Design review of a minibinder against a Leptospira HNH endonuclease

This site on a Leptospira HNH endonuclease mixes aromatic and aliphatic side chains with charged groups and exposed backbone. A binder has to cover the nonpolar surface without leaving the neighbouring polar groups buried and unpaired.

Target sequence, possibly one domain of the protein: MAEKNKLTNKDGKFVFKASHFRELLAKQEYKCYITNRDLTPEVTFAEHIVPLRLGGTHCQNNICLVHEILYRMKRYHSIDEIVEMSADVINNLGNKYGYKITKTKKR

Starting minibinder, 72 residues: NESIRMMGMPPGDPRFRELMVREARREIREIMREARNGSREERREARREARQILQDLVDFLADMERMRRRAQ

Folding the sequences together gives this model.
Amino acid sequence: MAEKNKLTNKDGKFVFKASHFRELLAKQEYKCYITNRDLTPEVTFAEHIVPLRLGGTHCQNNICLVHEILYRMKRYHSIDEIVEMSADVINNLGNKYGYKITKTKKR
Amino acid sequence: NESIRMMGMPPGDPRFRELMVREARREIREIMREARNGSREERREARREARQILQDLVDFLADMERMRRRAQ
Repeated sequence: MAEKNKLTNKDGKFVFKASHFRELLAKQEYKCYITNRDLTPEVTFAEHIVPLRLGGTHCQNNICLVHEILYRMKRYHSIDEIVEMSADVINNLGNKYGYKITKTKKR
Repeated sequence: NESIRMMGMPPGDPRFRELMVREARREIREIMREARNGSREERREARREARQILQDLVDFLADMERMRRRAQ
């Protein structure tokens, strides 16, 4: 059911609207999609889940809301790339800040 | 595309709201134009849709205020 994505402009392109923003906020319970940090109007950014460069489309199903810090760190990278980079940061520097991680079996 | 440009700004930016209002106005004008020569039922449906678009904007502003209160 492609209900709300039907509200495109005349040239057929999806236009991100207030209703879409509100729906995402409710779905995410006002928290960042990736980090689960609280969102405020000043630190909330919409971001493509699958980057456009990797074949993602500009549609509501491919948009989430994230915290500004995560938004600026992620740019056009995939979530997988961000997770891998974050793990590298923690593996190299995490002990200094009291953090450790373990990797589950995954390649 | 202005829809993609809004993804690069937070909703607390006044320009974000200006773009939302502009898009809503354009959408309402299109809906009313397409229904102008329609049946009574079609015109009534168009008015309902336009009111929903305006209500969505009002609800958006309310959501922004709720986000601020949650962060306090």

Structures and effects on binding alike come from a computer model, not from measurement.

At the start, binder helix 1 and the following loop lie against the target's strands, helix 2 passes target K17 and F21, and helix 3 crosses target R22, Y30 and P41. Each step makes substitutions in the parent, the best design so far, and is compared with it.

Step 1. M7E/D56Q/D63V changes three contact residues. Binder M7 lies against target A46, E47, H48 and I63, D56 touches target S19, and D63 pairs with target R22 and hydrogen-bonds to target Y30. The predicted loss is large, and the parent stays. The model cannot place the variant reliably, but burying a charge at position 7 and removing one at 63 are both plausible causes.

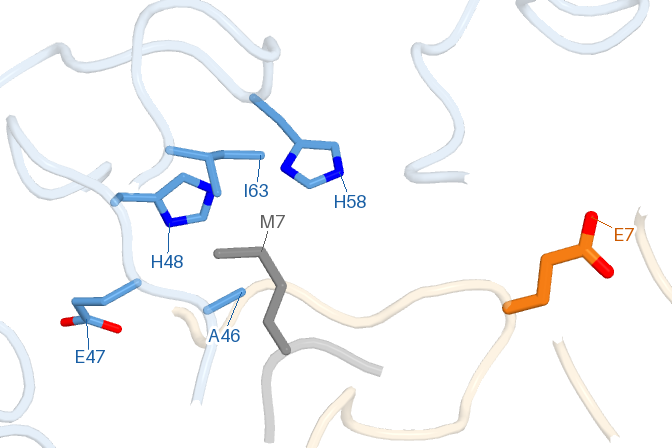
M7E laid onto the parent's pose, with the old side chain gray, the new one orange and target A46, E47, H48, H58 and I63 blue. Each close-up shows one of several predicted models, with close polar atoms joined by dashes; the text goes by what most predictions agree on, which may be fewer bonds.

Step 2. R33W replaces a helix 2 arginine that has no lasting contact with the target. Predicted binding is about the same, and the substitution is not kept. Tryptophan finds no steady partner either, which probably explains the indifference.

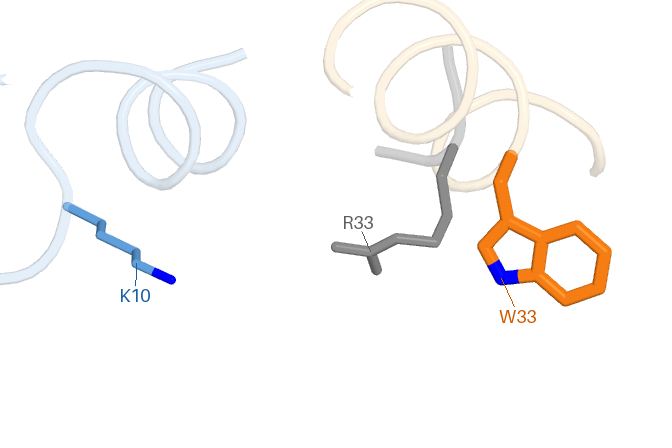
R33W, shown with target K10.

Step 3. E30N alters the glutamate that forms a salt bridge with target K10. The model sees little difference, so the parent stands. Asparagine gives up the contact, suggesting that this ion pair contributes little.

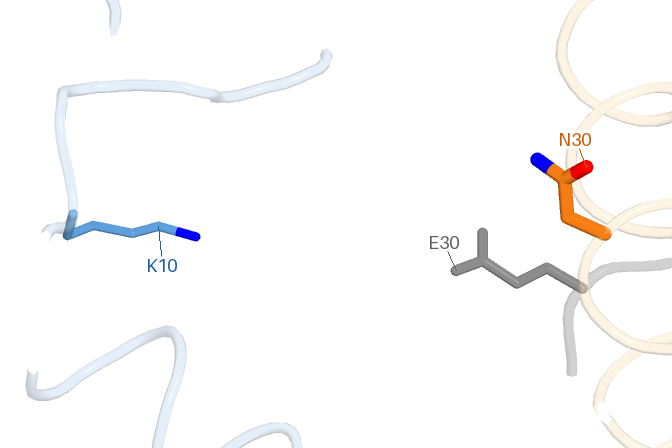
E30N, shown with target K10.

Step 4. M7G/E30R/R70K changes the methionine lying on the target's strands, the partner of target K10, and an arginine that touches target Y30 and pairs with target D38. The result is a predicted loss, and none is kept. Glycine only grazes the target, binder R30 puts like charge near target K10, and binder K70 has no steady partner. Binder S3 also loses its hydrogen bonds to the target. Any of these could contribute.

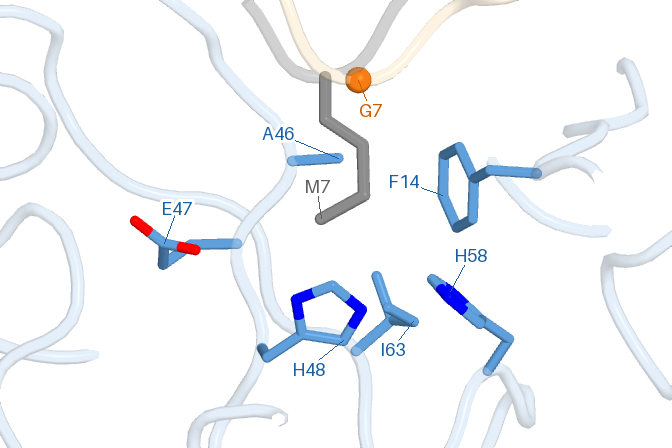
M7G among target F14, A46, E47, H48, H58 and I63.

Step 5. I4L/M7F/M9I changes binder M7 along with I4, which touches target H58, and M9, which brushes target T44 and F45. By the model, this variant is more likely to bind, and it becomes the parent. Phenylalanine keeps the methionine's contacts and adds target F16 and H58, while the other two positions keep their partners. Fuller packing by the ring is a reasonable explanation, though its effect is not isolated.

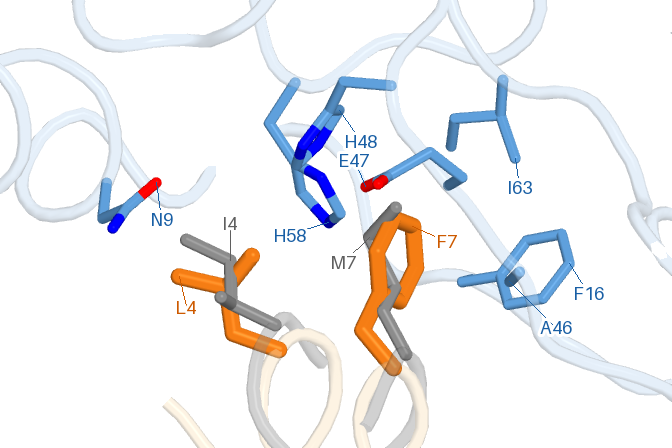
M7F and I4L with target F16, A46, E47, H48, H58 and I63.

Step 6. F7L/D56E/D63Q replaces that ring, the aspartate beside target S19 and the aspartate linking target R22 and Y30. A predicted loss leaves the parent in place. Binder L7 no longer reaches target E47, I63 or Y71. Binder E56 gains a salt bridge to target R22, whereas Q63 hydrogen-bonds to target R22 and Y30 without a charge. Either thinner packing or the missing ion pair at 63 might be responsible.

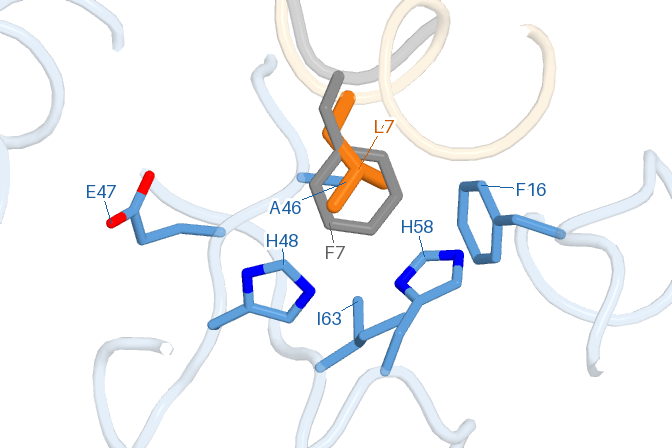
F7L with target F16, A46, E47, H48, H58 and I63.

Step 7. P11W/G12F/E27W introduces three aromatics. Binder P11 rests on target F21, P41 and T44, G12 shares a backbone hydrogen bond with target P41, and E27 pairs with target K17. The model finds binding less likely, and the set is dropped. Binder W11 adds target L25 and T40 and a backbone bond to target T44, and the other rings find contacts too. However, the salt bridge disappears and binder M64 leaves target F21, so the added bulk may displace useful packing.

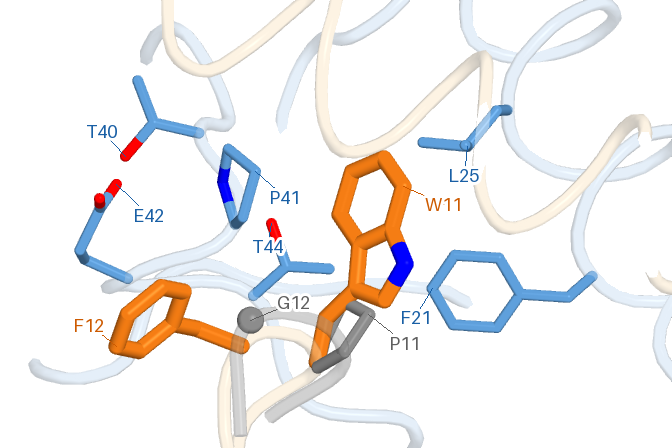
P11W and G12F with target F21, L25, T40, P41, E42 and T44.

Step 8. M6L/M20L exchanges two methionines, the first against target F16 and the second against target K17 and A18. This brings a predicted gain, and both are carried forward. The leucines touch the same residues, so the contacts do not explain the result. A less flexible side chain may cost less to hold in place.

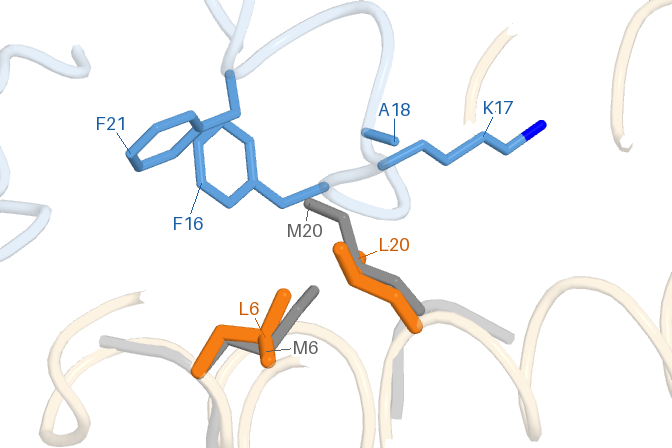
M20L and M6L with target F16, K17, A18 and F21.

Step 9. F7L, now alone, replaces the ring lying against target F16, A46, E47, H48, H58 and I63. The prediction hardly moves, and phenylalanine stays. Leucine loses target E47 and I63 but here retains the backbone bond to target Y71. This points to the other substitutions as the cause in step 6, although the parent has since changed.

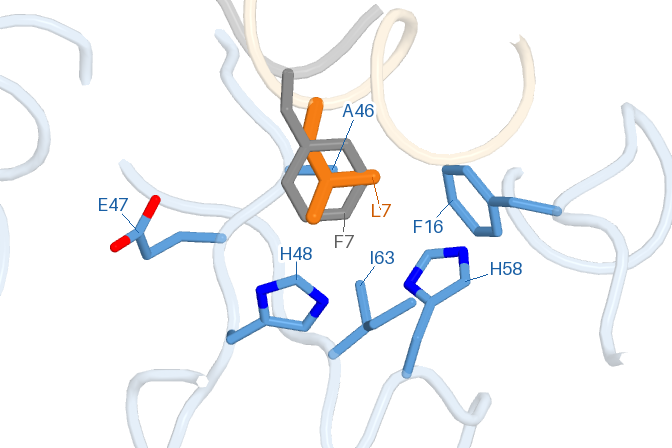
F7L among target F16, A46, E47, H48, H58 and I63.

Step 10. D59Q/D63F replaces two aspartates that both form salt bridges with target R22. Binding becomes far less likely, by the model, and neither is retained. There is no dependable structure to inspect. Leaving the arginine without either acidic partner is a likely cause, and the ring's bulk may add to it.

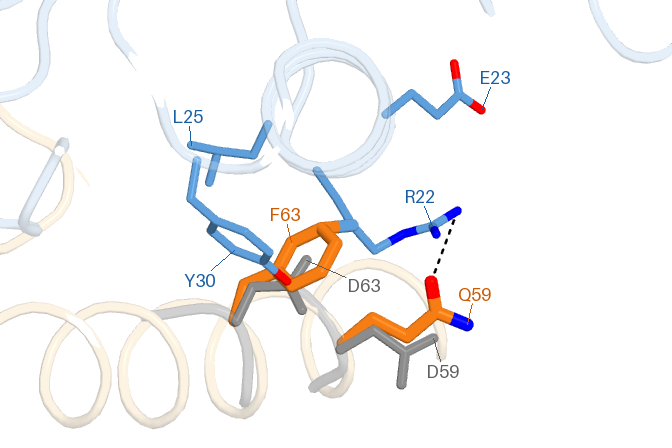
D63F and D59Q with target R22, E23, L25 and Y30.

Step 11. D59L changes just one of those aspartates, which meets target R22 through packing and a backbone hydrogen bond as well as charge. A predicted gain makes this the new parent. Leucine preserves the packing and backbone bond, and binder D63 regains a hydrogen bond to target Y30. The charge at 59 appears dispensable, and leucine may better suit both the helix and the arginine's aliphatic stem.

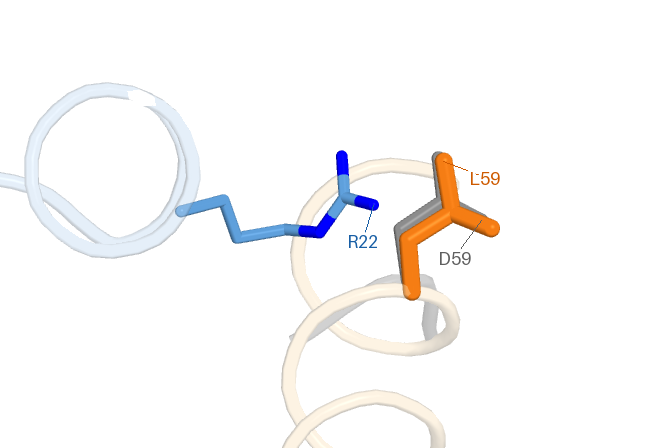
D59L beside target R22.

Step 12. D63Y replaces the remaining acidic partner of target R22, which also hydrogen-bonds to target Y30. The model predicts a large loss, so aspartate stays. Tyrosine touches both residues but makes neither polar interaction, and binder L59 loses its backbone bond to the arginine. This single substitution suggests that position 63 needs a compact carboxylate, consistent with steps 1, 6 and 10.

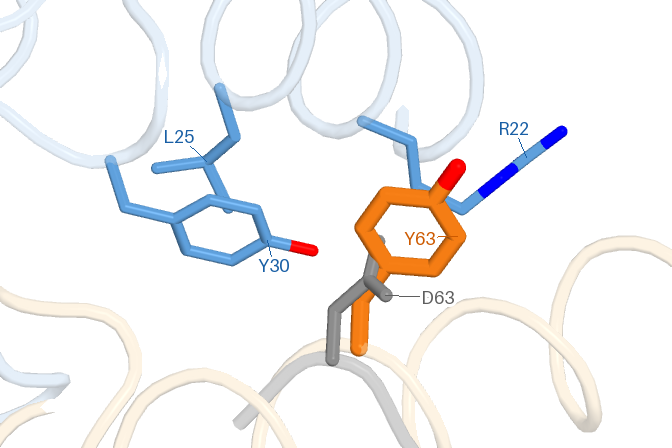
D63Y with target R22, L25 and Y30.

Step 13. L59N/R68A changes the leucine on target R22 and an arginine that lies against target P41 and pairs with target E42. The pair gives a large predicted loss and is discarded. Both new residues still pack, but the salt bridge and the backbone bond at 59 are gone, as is the bond from binder D63 to target Y30. The lost ion pair and asparagine's poor helix propensity may both matter.

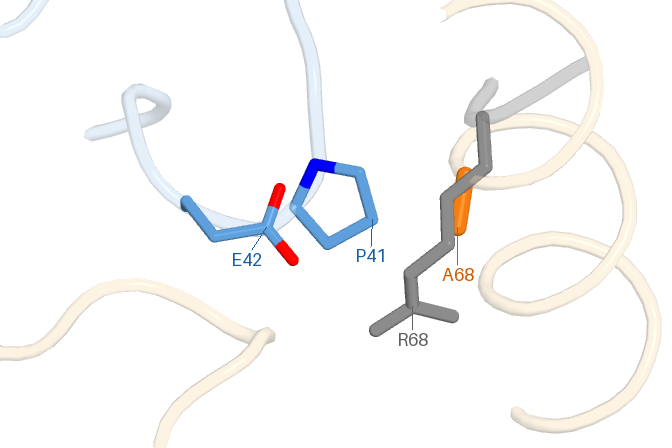
R68A with target P41 and E42.

Step 14. F60E puts an acid in place of the ring resting on target F21 and R22. The variant is much less likely to bind, by the model, and the parent is unchanged. No reliable binding arrangement emerges. Despite the nearby arginine, the position probably needs to supply nonpolar cover for target F21.

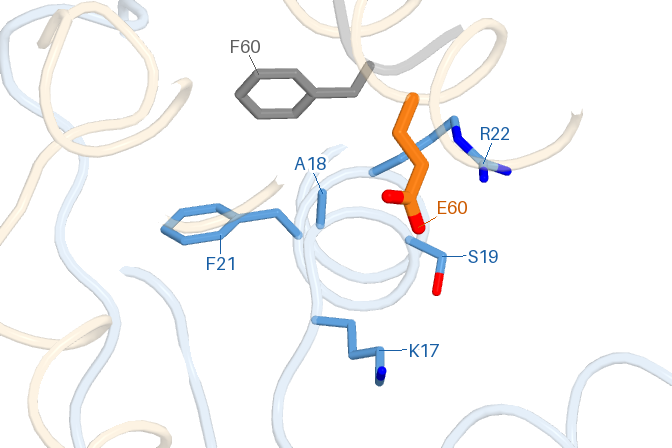
F60E with target K17, A18, S19, F21 and R22.

Step 15. F16L/E27Y alters helix 2, where binder F16 touches target F21 and binder E27 pairs with target K17. A large predicted loss follows, and neither is kept. The model does not settle on a complex, so new contacts are unknown. Reduced cover of target F21 could be responsible, as could removal of the salt bridge also lost in step 7.

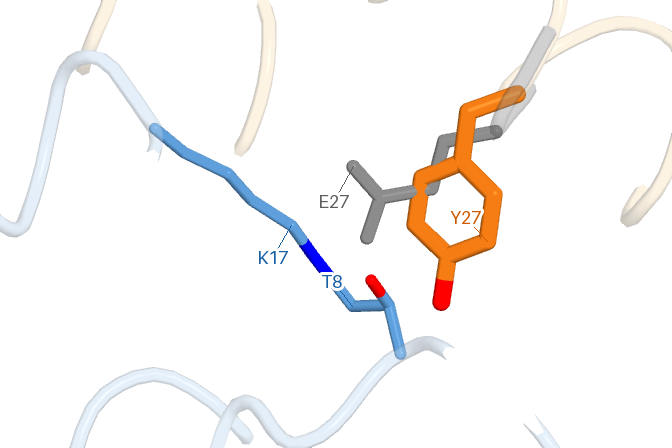
E27Y laid onto the parent's pose, with target T8 and K17.

Step 16. D56E lengthens the acid that touches target S19. The predicted effect is neutral, and aspartate remains. Glutamate adds a salt bridge to target R22, but binder L59 and D63 each lose a contact with that arginine, perhaps cancelling the benefit. With F7L also neutral alone, D63Q becomes the likeliest cause of the loss in step 6.

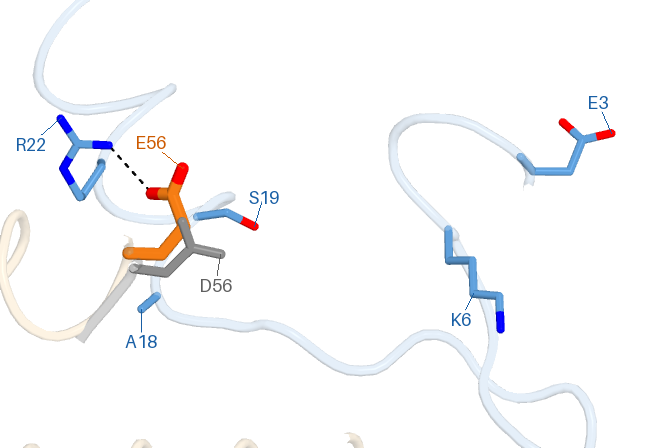
D56E with target A18, S19 and R22.

Step 17. L6M restores methionine where leucine lies against target F16. The model rates binding about equally likely, and leucine stays. Methionine makes the same contact, which suggests that M20L supplies most of the gain in step 8.

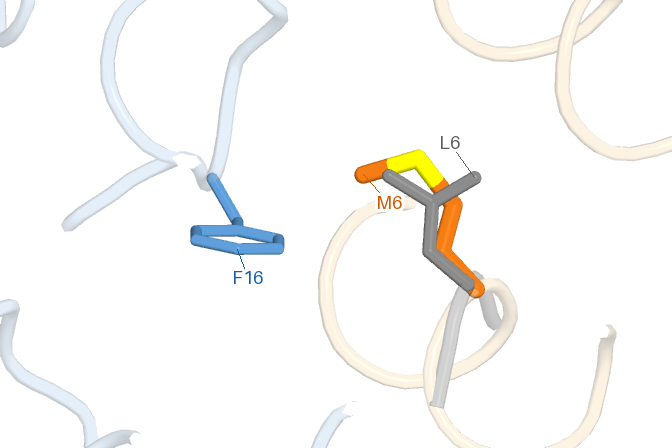
L6M beside target F16.

Step 18. P11A replaces the loop proline that sits on target F21, P41 and T44. The outcome is a predicted gain, and alanine joins the parent. It still touches target F21 and T44, and its backbone now hydrogen-bonds to those of target P41 and T44. Unlike proline, alanine has an amide hydrogen to donate. Tryptophan also makes the bond to target T44 in step 7, so alanine may offer that benefit without the bulk.

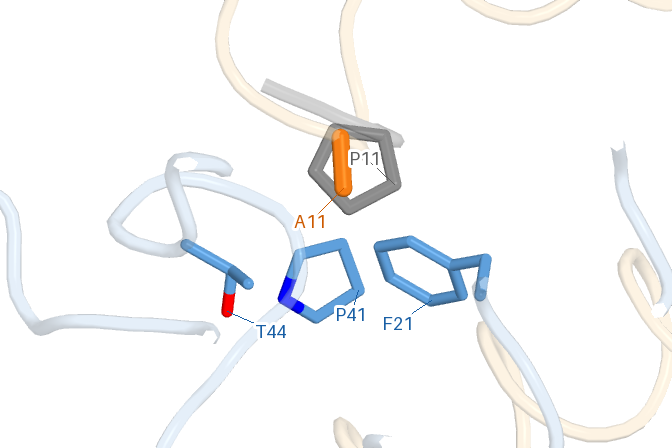
P11A with target F21, P41 and T44.

Step 19. A71L enlarges a helix 3 residue that only skims target T40. There is no appreciable predicted change, and alanine is retained. Leucine reaches target D38, but a nonpolar contact with an acid at the rim probably offers little.

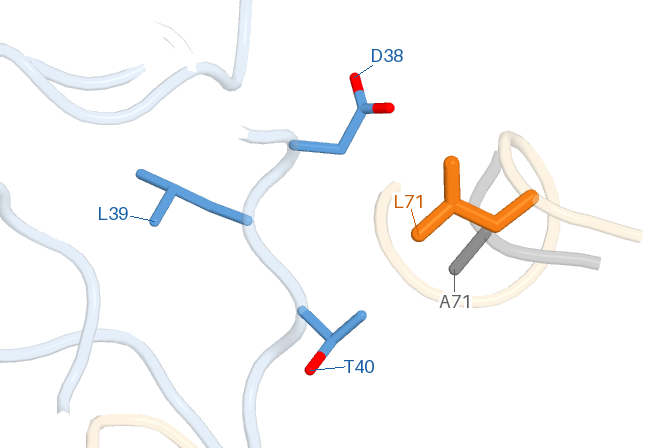
A71L with target D38, L39 and T40.

The best design is the one from step 18, carrying I4L/M6L/M7F/M9I/P11A/M20L/D59L. By the model, it is far more likely to bind than the start, and its interface is predicted with confidence.

Final sequence: NESLRLFGIPAGDPRFRELLVREARREIREIMREARNGSREERREARREARQILQDLVLFLADMERMRRRAQ

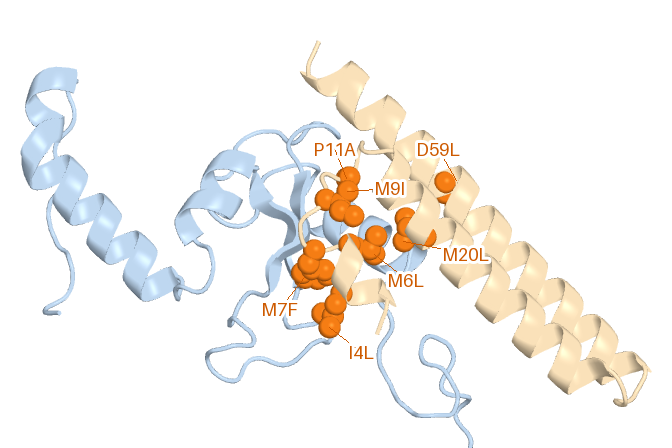
The whole final complex, with the target pale blue, the binder pale orange and side chains that differ from the start as orange spheres.

The predictions favor nonpolar cover around target F21 and P41, supplied by binder F16, F60, M64 and M67, beside an aspartate at binder position 63 that engages target R22 and Y30. Single substitutions support F60 and D63 most directly. Binder position 7 suits a sizeable hydrophobic residue, either phenylalanine or leucine, and position 11 suits a small one with a free backbone amide. Leucine is favored at 59 and probably at 20.

The salt bridges from binder E27 to target K17 and binder R68 to target E42 are prudent to keep, though neither is tested alone. The single substitutions at binder positions 6, 30, 33, 56 and 71 make little predicted difference. The model disfavors replacing D63 or putting an acid at 60. On the weaker evidence of combined substitutions, it also disfavors glutamate or glycine at 7 and large aromatics at 11 and 12.